# Mutating a minibinder against methyltransferase type 12

The target was methyltransferase type 12 from Pseudomonadota.

Target sequence: MIEHEKNRLDKIAGFYHSSEAAEAVDHFHLYLRDVTIPEDGGRSALELGCGSGRWTSVLCERYQEVDVVDAAADLVEQVVSAFKGKRAVIHGHVSLIEDFLKSTSRTWQHVYLTMLLEHVEDPIDILTKARKACDQDGSIFVAVPNASSIHRVIAKRAGLIGDIDELSTSDLKVGHRRVYTLDLLKDHLIEAGFSITEVIPLGLKPITHQQMRALPDSILWALCQSGDLVPENPAYWVVRAKA

Starting sequence of the 77-residue minibinder: SEIEEVFIEGFEEELEESGVEPSKLVKYLSEQISYLKELLKEYEKKGKDTSEFMEVLDQLEEAIDQLKEIVEEEESS

Computed backbone of the complex, before any changes:
């Protein structure tokens, strides 16, 4: 294992042992961020929901201008402060995402909705507004947990859940309002007026995140890279779509 | 082992969060480990080295056996 990668995995493991960070990021979530950056980068990106800024840091390396939106004022201030004065020009917006999208007349080359649509009240409304925030020939990138991830399929077979799109107790605890299937995500994107250009199955999640704490970092990293072993049942769906 | 101890802790946390019947959770975890082992055998056929992962799965099976005994004793009392 490369020393740089080992240090990154050590940070992830430390994060999971902290109660403050336990709900925000897991190994698959961080790997998702690593692989969703388009190779072609660009001039401008809008991040809807910036959280602690891990995705923001990657965007700031690839884009000349990055705008971030989050309702949590302290998170926006923290993220902007961390990246102000560096290569990319960063702008922070303390707002509900719906309100920001309604009020802005600006457009961006690429709009990122990572781990967002499972939390929102009306995903089609947000997607419709996000489409208006896309430049001509602009794209959105959406990442969501997969209802048919292997761990959920086996949970249904074992009788722990009735349907694969059923919200678990853990889902409700972190504020999830729905569990996306690929078909549902596609339906929402198409209804909002997007043309889907790419679907990426990402990661393998065989057991719950509480149970995954037992696994050595080398195994967790291998699981992040193994979505191709389960192309119908990955941990996450990543979708690129054009306005 | 540390792997077994953390796994058992995660089982207890999952029970508290989910409220599911312990025997169902044990059954679920056992089926998950069995599935992973079969998946790794297919990976071995492609020439990949799975020995470290298989060793971890063996340790998890030992933890599951301990959990099965504990759950069976509680349900019989």
């Amino acid at each position: 294992m490369i020393e740089h990668e080992k240090n990154r995995l050590d940070k992830i493991a430390g994060f999971y042992h902290s109660s403050e960070a336990a709900e925000a990021v897991d190994h698959f979530h961080l790997y998702l961020r690593d692989v969703t950056i388009p190779e072609d980068g660009g001039r401008s990106a809008l991040e809807l929901g910036c959280g602690s800024g891990r995705w923001t840091s990657v965007l700031c390396e690839r884009y000349q201008e990055v705008d971030v939106v989050d309702a949590a004022a302290d998170l926006v201030e923290q993220v902007v402060s961390a990246f102000k004065g560096k290569r990319a020009v960063i702008h922070g917006h303390v707002s509900l995402i719906e309100d920001f999208l309604k009020s802005t007349s600006r457009t961006w080359q690429h709009v990122y909705l990572t781990m967002l649509l499972e939390h929102v009240e009306d995903p089609i409304d947000i997607l419709t507004k996000a489409r208006k925030a896309c430049d001509q020939d602009g794209s959105i990138f959406v990442a969501v947990p997969n209802a048919s991830s292997i761990h959920r399929v086996i949970a249904k077979r074992a009788g722990l859940i009735g349907d694969i799109d059923e919200l678990s107790t853990s889902d409700l605890k972190v504020g999830h309002r729905r569990v996306y299937t690929l078909d549902l995500l596609k339906d929402h994107l198409i209804e909002a007026g997007f043309s889907i250009t790419e679907v990426i199955p990402l990661g393998l999640k065989p057991i719950t995140h509480q149970q995954m704490r037992a696994l050595p970092d080398s195994i967790l990293w291998a699981l992040c890279q193994s979505g191709d072993l389960v192309p119908e049942n990955p941990a996450y769906w990543v979708v690129r779509a054009k306005a | 082992s540390e792997i077994e101890e953390v796994f058992i802790e995660g089982f207890e946390e999952e029970l508290e969060e989910s409220g599911v019947e312990p025997s169902k959770l044990v059954k679920y975890l056992s089926e998950q480990i069995s599935y992973l082992k079969e998946l790794l055998k297919e990976y071995e056929k492609k020439g990949k080295d799975t020995s470290e992962f298989m060793e971890v799965l063996d340790q998890l099976e030992e933890a599951i056996d301990q959990l099965k005994e504990i759950v069976e004793e509680e349900e019989s009392s």

Nothing here was measured; every structure and every outcome is a computed prediction.

1. The first mutant changed Gly10 to Pro in the binder's first helix. The starting design could not be placed reliably on the target, so Gly10 had no identifiable partners. The mutant was predicted to underperform the starting design and was dropped. It had no dependable pose either, so contacts cannot explain the result. Proline lacks the backbone amide hydrogen that a helix uses for hydrogen bonding, and may have disturbed the fold.

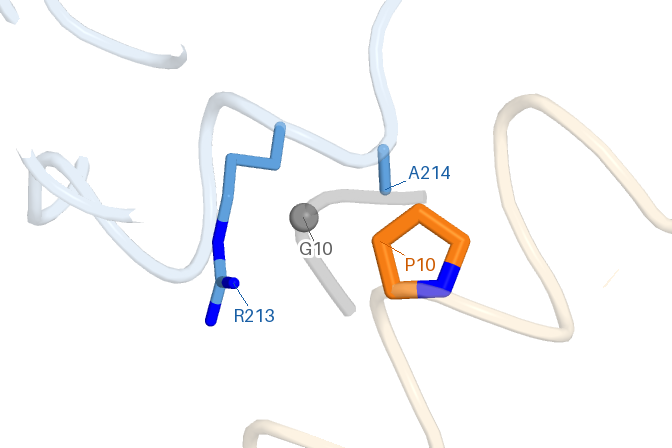
Gly10 to Pro near target Arg213 and Ala214, with the old binder laid onto the new pose, the old residue gray, the new one orange and target residues blue. Throughout, dashed lines are the polar contacts of just the one model drawn; a bond that most other predictions lack is treated as absent in the text.

2. This mutant combined Gln32 to Met in the binder's second helix with Gln59 to Glu in its third. With the starting pose unsettled, neither glutamine had contacts to assign. Modeling suggested that the binder gained affinity, and this became the best design so far. It now had a definite pose, with Met32 lying against target His151, Ile154, Pro206 and Ile207, while Glu59 made no lasting contact. A flexible, nonpolar methionine suits that largely hydrophobic patch and is the likelier contributor, although the two mutations were not tried separately.

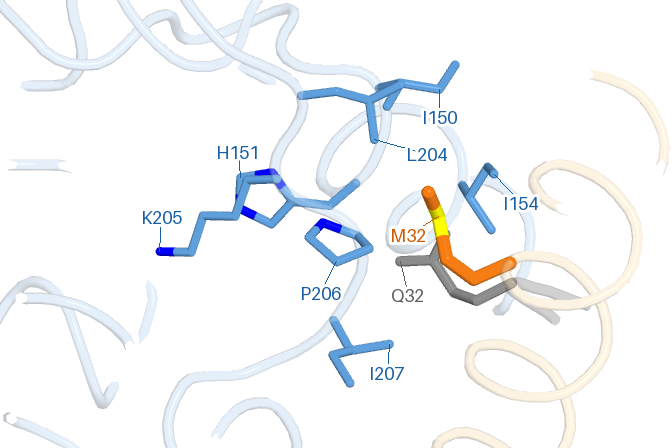
Gln32 to Met, with target residues including Ile150, His151, Ile154, Pro206 and Ile207.

3. Next came Phe7 to Leu in the first helix, where the phenyl ring had rested on target Gln211 and Ala214. The mutation was expected to make binding much weaker, and Phe7 stayed. With leucine, the binder no longer settled into a reliable pose. Both side chains are hydrophobic, so the size or flat face of the ring was probably what mattered against this target helix.

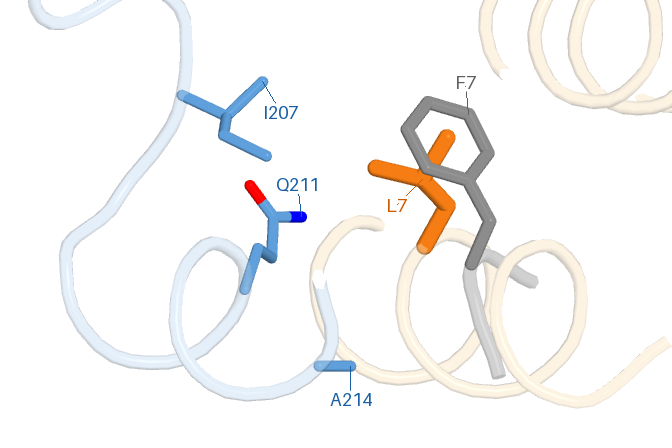
Phe7 to Leu beside target Ile207, Gln211 and Ala214.

4. Two turns along the same helix, Glu14 to Lys reversed the charge of a side chain that had touched target Thr208 and Gln210. Here predicted binding got far worse, and the mutation was discarded. Again the pose became too uncertain to assign contacts. A long, positively charged side chain seems poorly tolerated here, though the contacts do not say why: the glutamate had no salt bridge to lose.

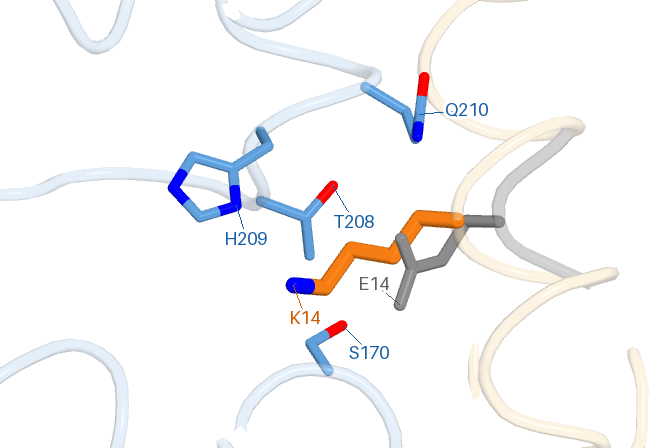
Glu14 to Lys, laid onto the earlier design's pose, with target Ser170, Thr208, His209 and Gln210.

5. Three mutations came together: Phe7 to Tyr in the first helix, and Leu29 to Asn and Tyr43 to Gln in the second. Phe7 had touched target Gln211 and Ala214, and Leu29 also met Gln211. Tyr43 had hydrogen bonded to target Ser226 and leaned on Leu229. This mutant probably bound better, going by the prediction, and all three mutations were carried forward. The pose shifted, with Tyr7 against target Gln211, Asn29 hydrogen bonded to that same glutamine, and Gln43 still on target Leu229 but without the bond to Ser226. Giving Gln211 a polar partner while keeping a ring beside it may have helped, but no single mutation can take the credit.

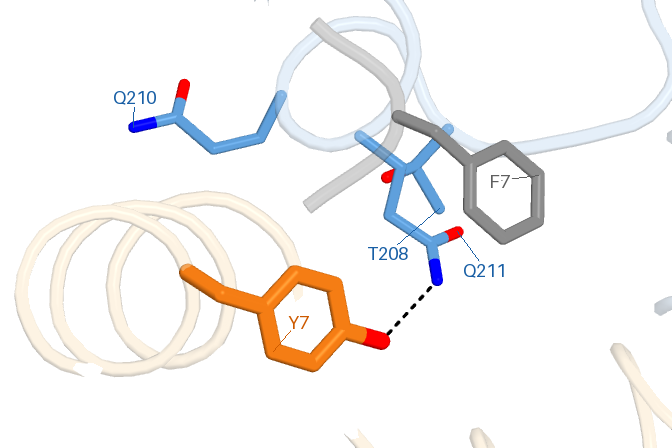
Phe7 to Tyr, with the old binder laid onto the new pose, near target Thr208, Gln210 and Gln211.

6. Lys24 to Gly removed a side chain, early in the second helix, that had lain against Leu160 in a target loop. The mutant was predicted to fall far short of the best design so far, and Lys24 was kept. Gly24 made no consistent contact. Farther along, binder Leu36 picked up target Leu204, while binder Leu39 lost target Leu229. Lysine's hydrocarbon stem can pack against a leucine, whereas glycine offers no such surface and tends to loosen helices; either effect could have contributed.

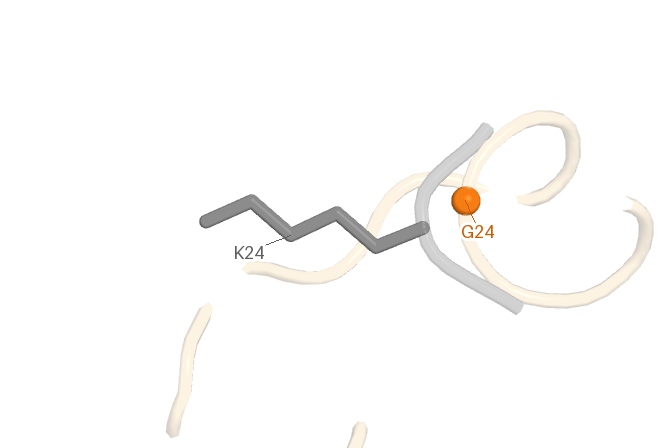
Lys24 to Gly, with the old binder laid onto the new pose and no target residue near enough to draw.

7. Tyr35 to Phe took the hydroxyl off a second-helix ring that had sat on target Ile150 and Ile154. In the model the binder gained affinity, making this the best design so far. Phe35 kept both isoleucines and also reached target Val230; the pose shifted, and binder Glu13 came against target Gln210. These aliphatic side chains offer a hydroxyl no hydrogen bond, so the plain ring was presumably easier to bury among them.

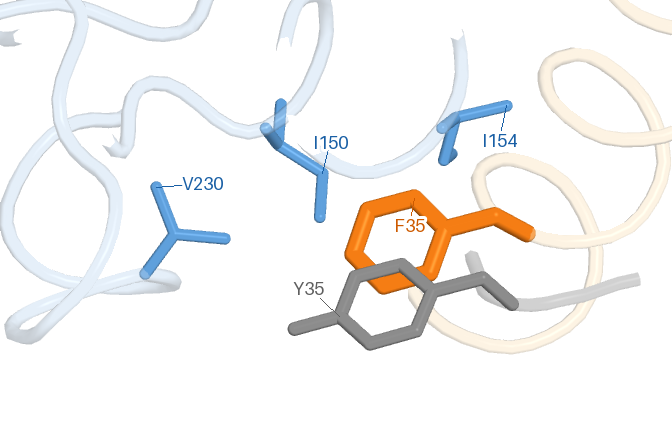
Tyr35 to Phe among target Ile150, Ile154 and Val230.

8. Glu14 to Ile replaced a first-helix side chain that by now touched only target Thr208. This mutation was expected to tighten binding, and it joined the best design so far. Ile14 lay against target Gln210 and Gln211, while binder Glu13 let go of Gln210. Binder Met32 exchanged target Ile150 and His151 for Ile207. Glutamines have nonpolar methylene groups below their amide tips, and isoleucine may cover these without the cost of stripping water from a charge.

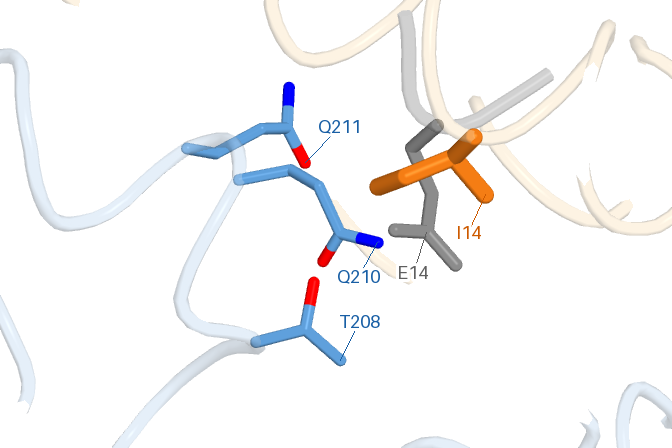
Glu14 to Ile beside target Thr208, Gln210 and Gln211.

9. Lys24 to Asn and Asn29 to Glu were made together in the second helix. Lys24 had rested on target Gly159 and Leu160, and Asn29 had hydrogen bonded to target Gln211. With this pair, computed binding got much worse, and neither was retained. The binder took a different pose, in which Asn24 had no stable partner, while Glu29 still bonded to Gln211 and touched target Ile207. Losing the loop contact is a plausible cause, as is placing a charge beside an isoleucine, and this mutant cannot distinguish them.

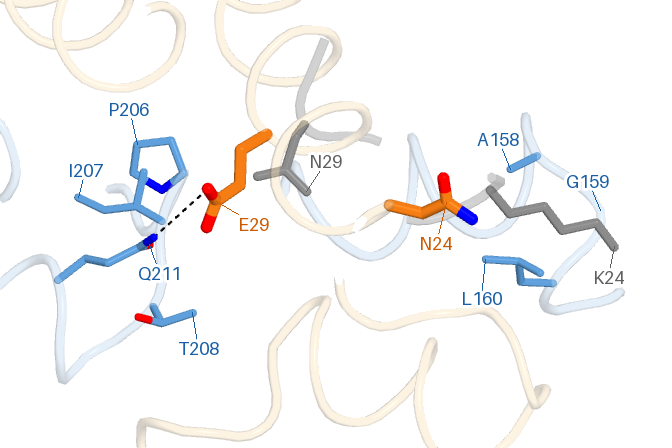
Asn29 to Glu and Lys24 to Asn, with target residues including Gly159, Leu160, Ile207 and Gln211.

10. Ile14 to Glu was paired with Ser18 to Thr in the first helix. Ile14 had covered target Gln210 and Gln211, whereas Ser18 had no regular contact. The prediction was that this mutant probably bound far worse, and it was set aside. Glu14 returned to target Thr208, and Thr18 only grazed target Thr169. Binder Tyr28 and Met32 both lost target Ile207, with Met32 meeting Ile150, His151 and Ile154 instead. Undoing the gain of mutant 8 likely explains part of the loss, and Thr18 may have added to it.

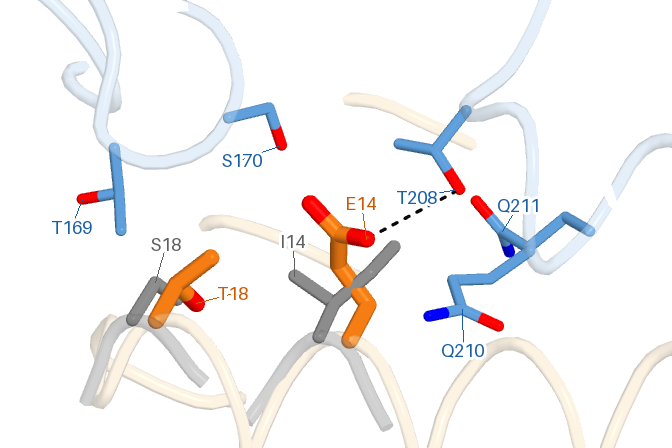
Ile14 to Glu and Ser18 to Thr near target Thr169, Ser170, Thr208, Gln210 and Gln211.

11. Val6 to Thr exchanged a methyl for a hydroxyl on a first-helix residue that had touched target Arg213 and Ala214. The mutant was predicted to roughly match the best design so far, which kept its valine. Thr6 met the same two residues. The side chains share a small, branched shape, which apparently mattered more here than being strictly nonpolar.

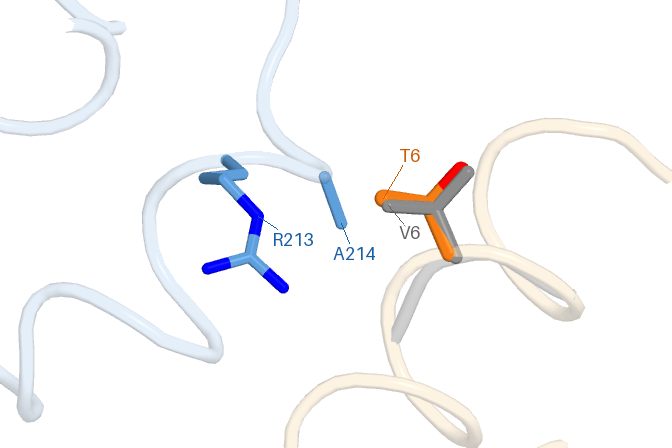
Val6 to Thr beside target Arg213 and Ala214.

12. Val6 to Glu came with Lys27 to Val in the second helix. Val6 had sat against target Arg213 and Ala214, while Lys27 had hydrogen bonded to the backbone of target Arg157 and touched Ala158. Modeling suggested a large loss of affinity, so neither mutation went forward. Glu6 formed a salt bridge with Arg213 and kept Ala214; Val27 kept Ala158 but lost the hydrogen bond. Binder Tyr28 and Met32 again left target Ile207. The new salt bridge apparently did not make up for what was lost, though either mutation could have been responsible.

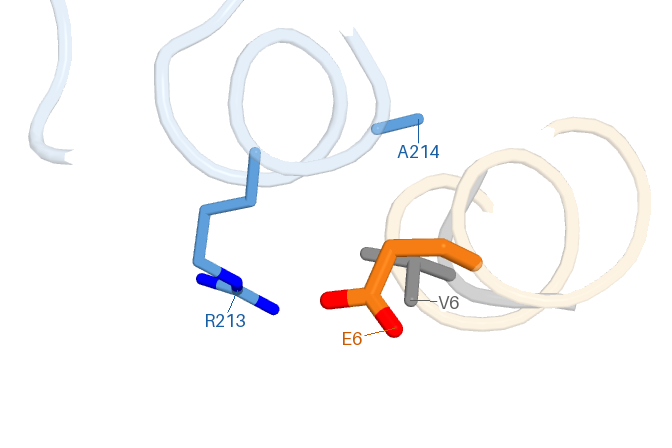
Val6 to Glu beside target Arg213 and Ala214.

13. This mutant combined Val6 to Thr, Ile14 to Glu and Lys24 to Gly. On the target, Val6 had touched Arg213 and Ala214, Ile14 had touched Gln210 and Gln211, and Lys24 had touched Gly159 and Leu160. Together the mutations were expected to weaken binding greatly, and none was kept. Thr6 held the valine's contacts, Glu14 moved to target Thr208, and Gly24 merely brushed target Ala158 and Leu160. Binder Tyr7 gained a hydrogen bond to Gln211, while Met32 lost target Ile207. The earlier single mutants suggest that positions 14 and 24 mattered more than position 6.

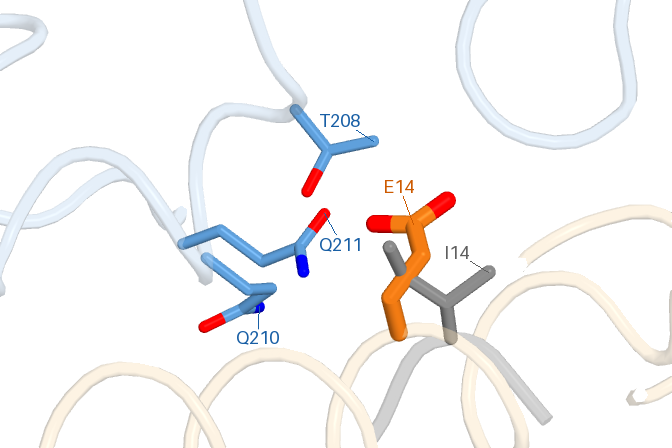
Ile14 to Glu with target Thr208, Gln210 and Gln211.

14. Lys24 to Gly was then made alone, removing the side chain that had lain along target Gly159 and Leu160. Predicted binding got far worse, and the lysine stayed. Gly24 scarcely reached target Ala158 and Leu160. Farther along the binder's helix, Tyr28 lost target Ile207 and Leu39 lost target Leu229, although Met32 gained target His151 and Ile154. Together with mutant 6, this suggests that Lys24 helped seat the whole second helix.

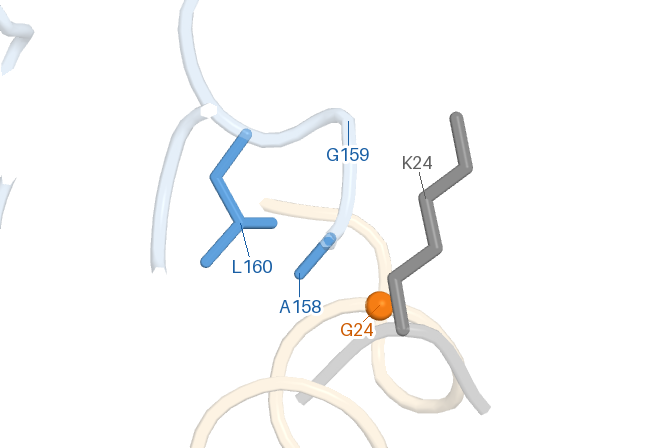
Lys24 to Gly near target Ala158, Gly159 and Leu160.

15. Ser18 to Ile enlarged a residue near the end of the first helix that had no persistent target contact. This mutant probably bound worse, according to the model, and Ser18 remained. Ile18 made only glancing contact with target Thr169 and Ser170. Binder Glu17 gained a backbone hydrogen bond with target Lys173, and Met32 traded target Ile207 for Ile150 and His151. The isoleucine likely added hydrophobic bulk where there was little to bury it against.

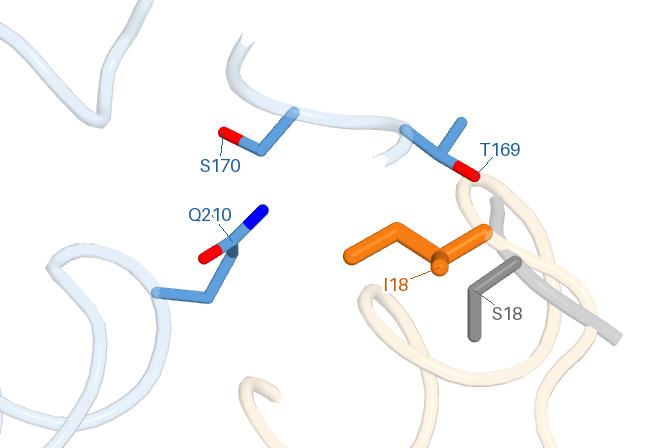
Ser18 to Ile near target Thr169, Ser170 and Gln210.

The best design overall was mutant 8, which had a confidently modeled interface and was predicted to bind far better than the start. It carried Phe7 to Tyr, Glu14 to Ile, Leu29 to Asn, Gln32 to Met, Tyr35 to Phe, Tyr43 to Gln and Gln59 to Glu.

Final sequence: SEIEEVYIEGFEEILEESGVEPSKLVKYNSEMISFLKELLKEQEKKGKDTSEFMEVLDELEEAIDQLKEIVEEEESS

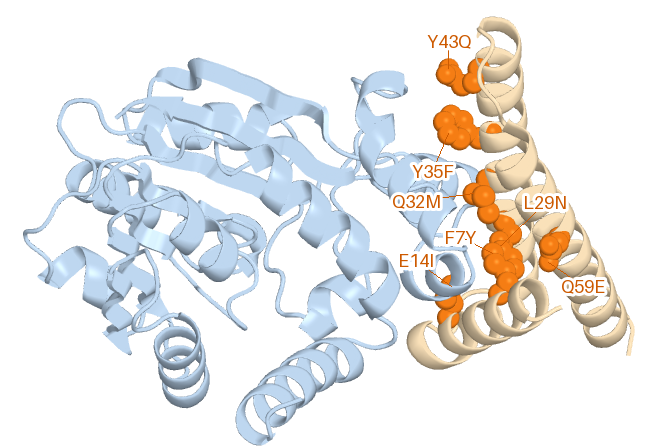
The whole final complex, with the target pale blue, the binder pale orange and the side chains that differ from the start as orange spheres.

The predictions favor a binder whose second helix lays a hydrophobic face across the target: Met32 on target Pro206 and Ile207, a ring without a hydroxyl at position 35 on target Ile150 and Ile154, and leucines at 36 and 39 on target Pro206 and Leu229. Binder Tyr28 bridged the target's Ile154 helix and Ile207 loop, and Phe53 met target Ile219 and Leu223, though neither these two nor the leucines were varied. Around that face, the models favor a long side chain such as lysine at 24 against target Leu160. They are also consistent with keeping hydrogen bonds from Lys27 to the target's Arg157 backbone and from Asn29 to target Gln211.

On the binder's first helix, the predictions favor an aromatic ring at 7 and a nonpolar isoleucine at 14, both against target Gln211, and a small branched residue at 6 against target Arg213 and Ala214. They argue against leucine at 7, proline at 10, either charge at 14, isoleucine at 18 and glycine at 24. Changes that draw binder Tyr28 or Met32 off target Ile207 also deserve caution, since that loss repeatedly accompanied weaker predicted binding.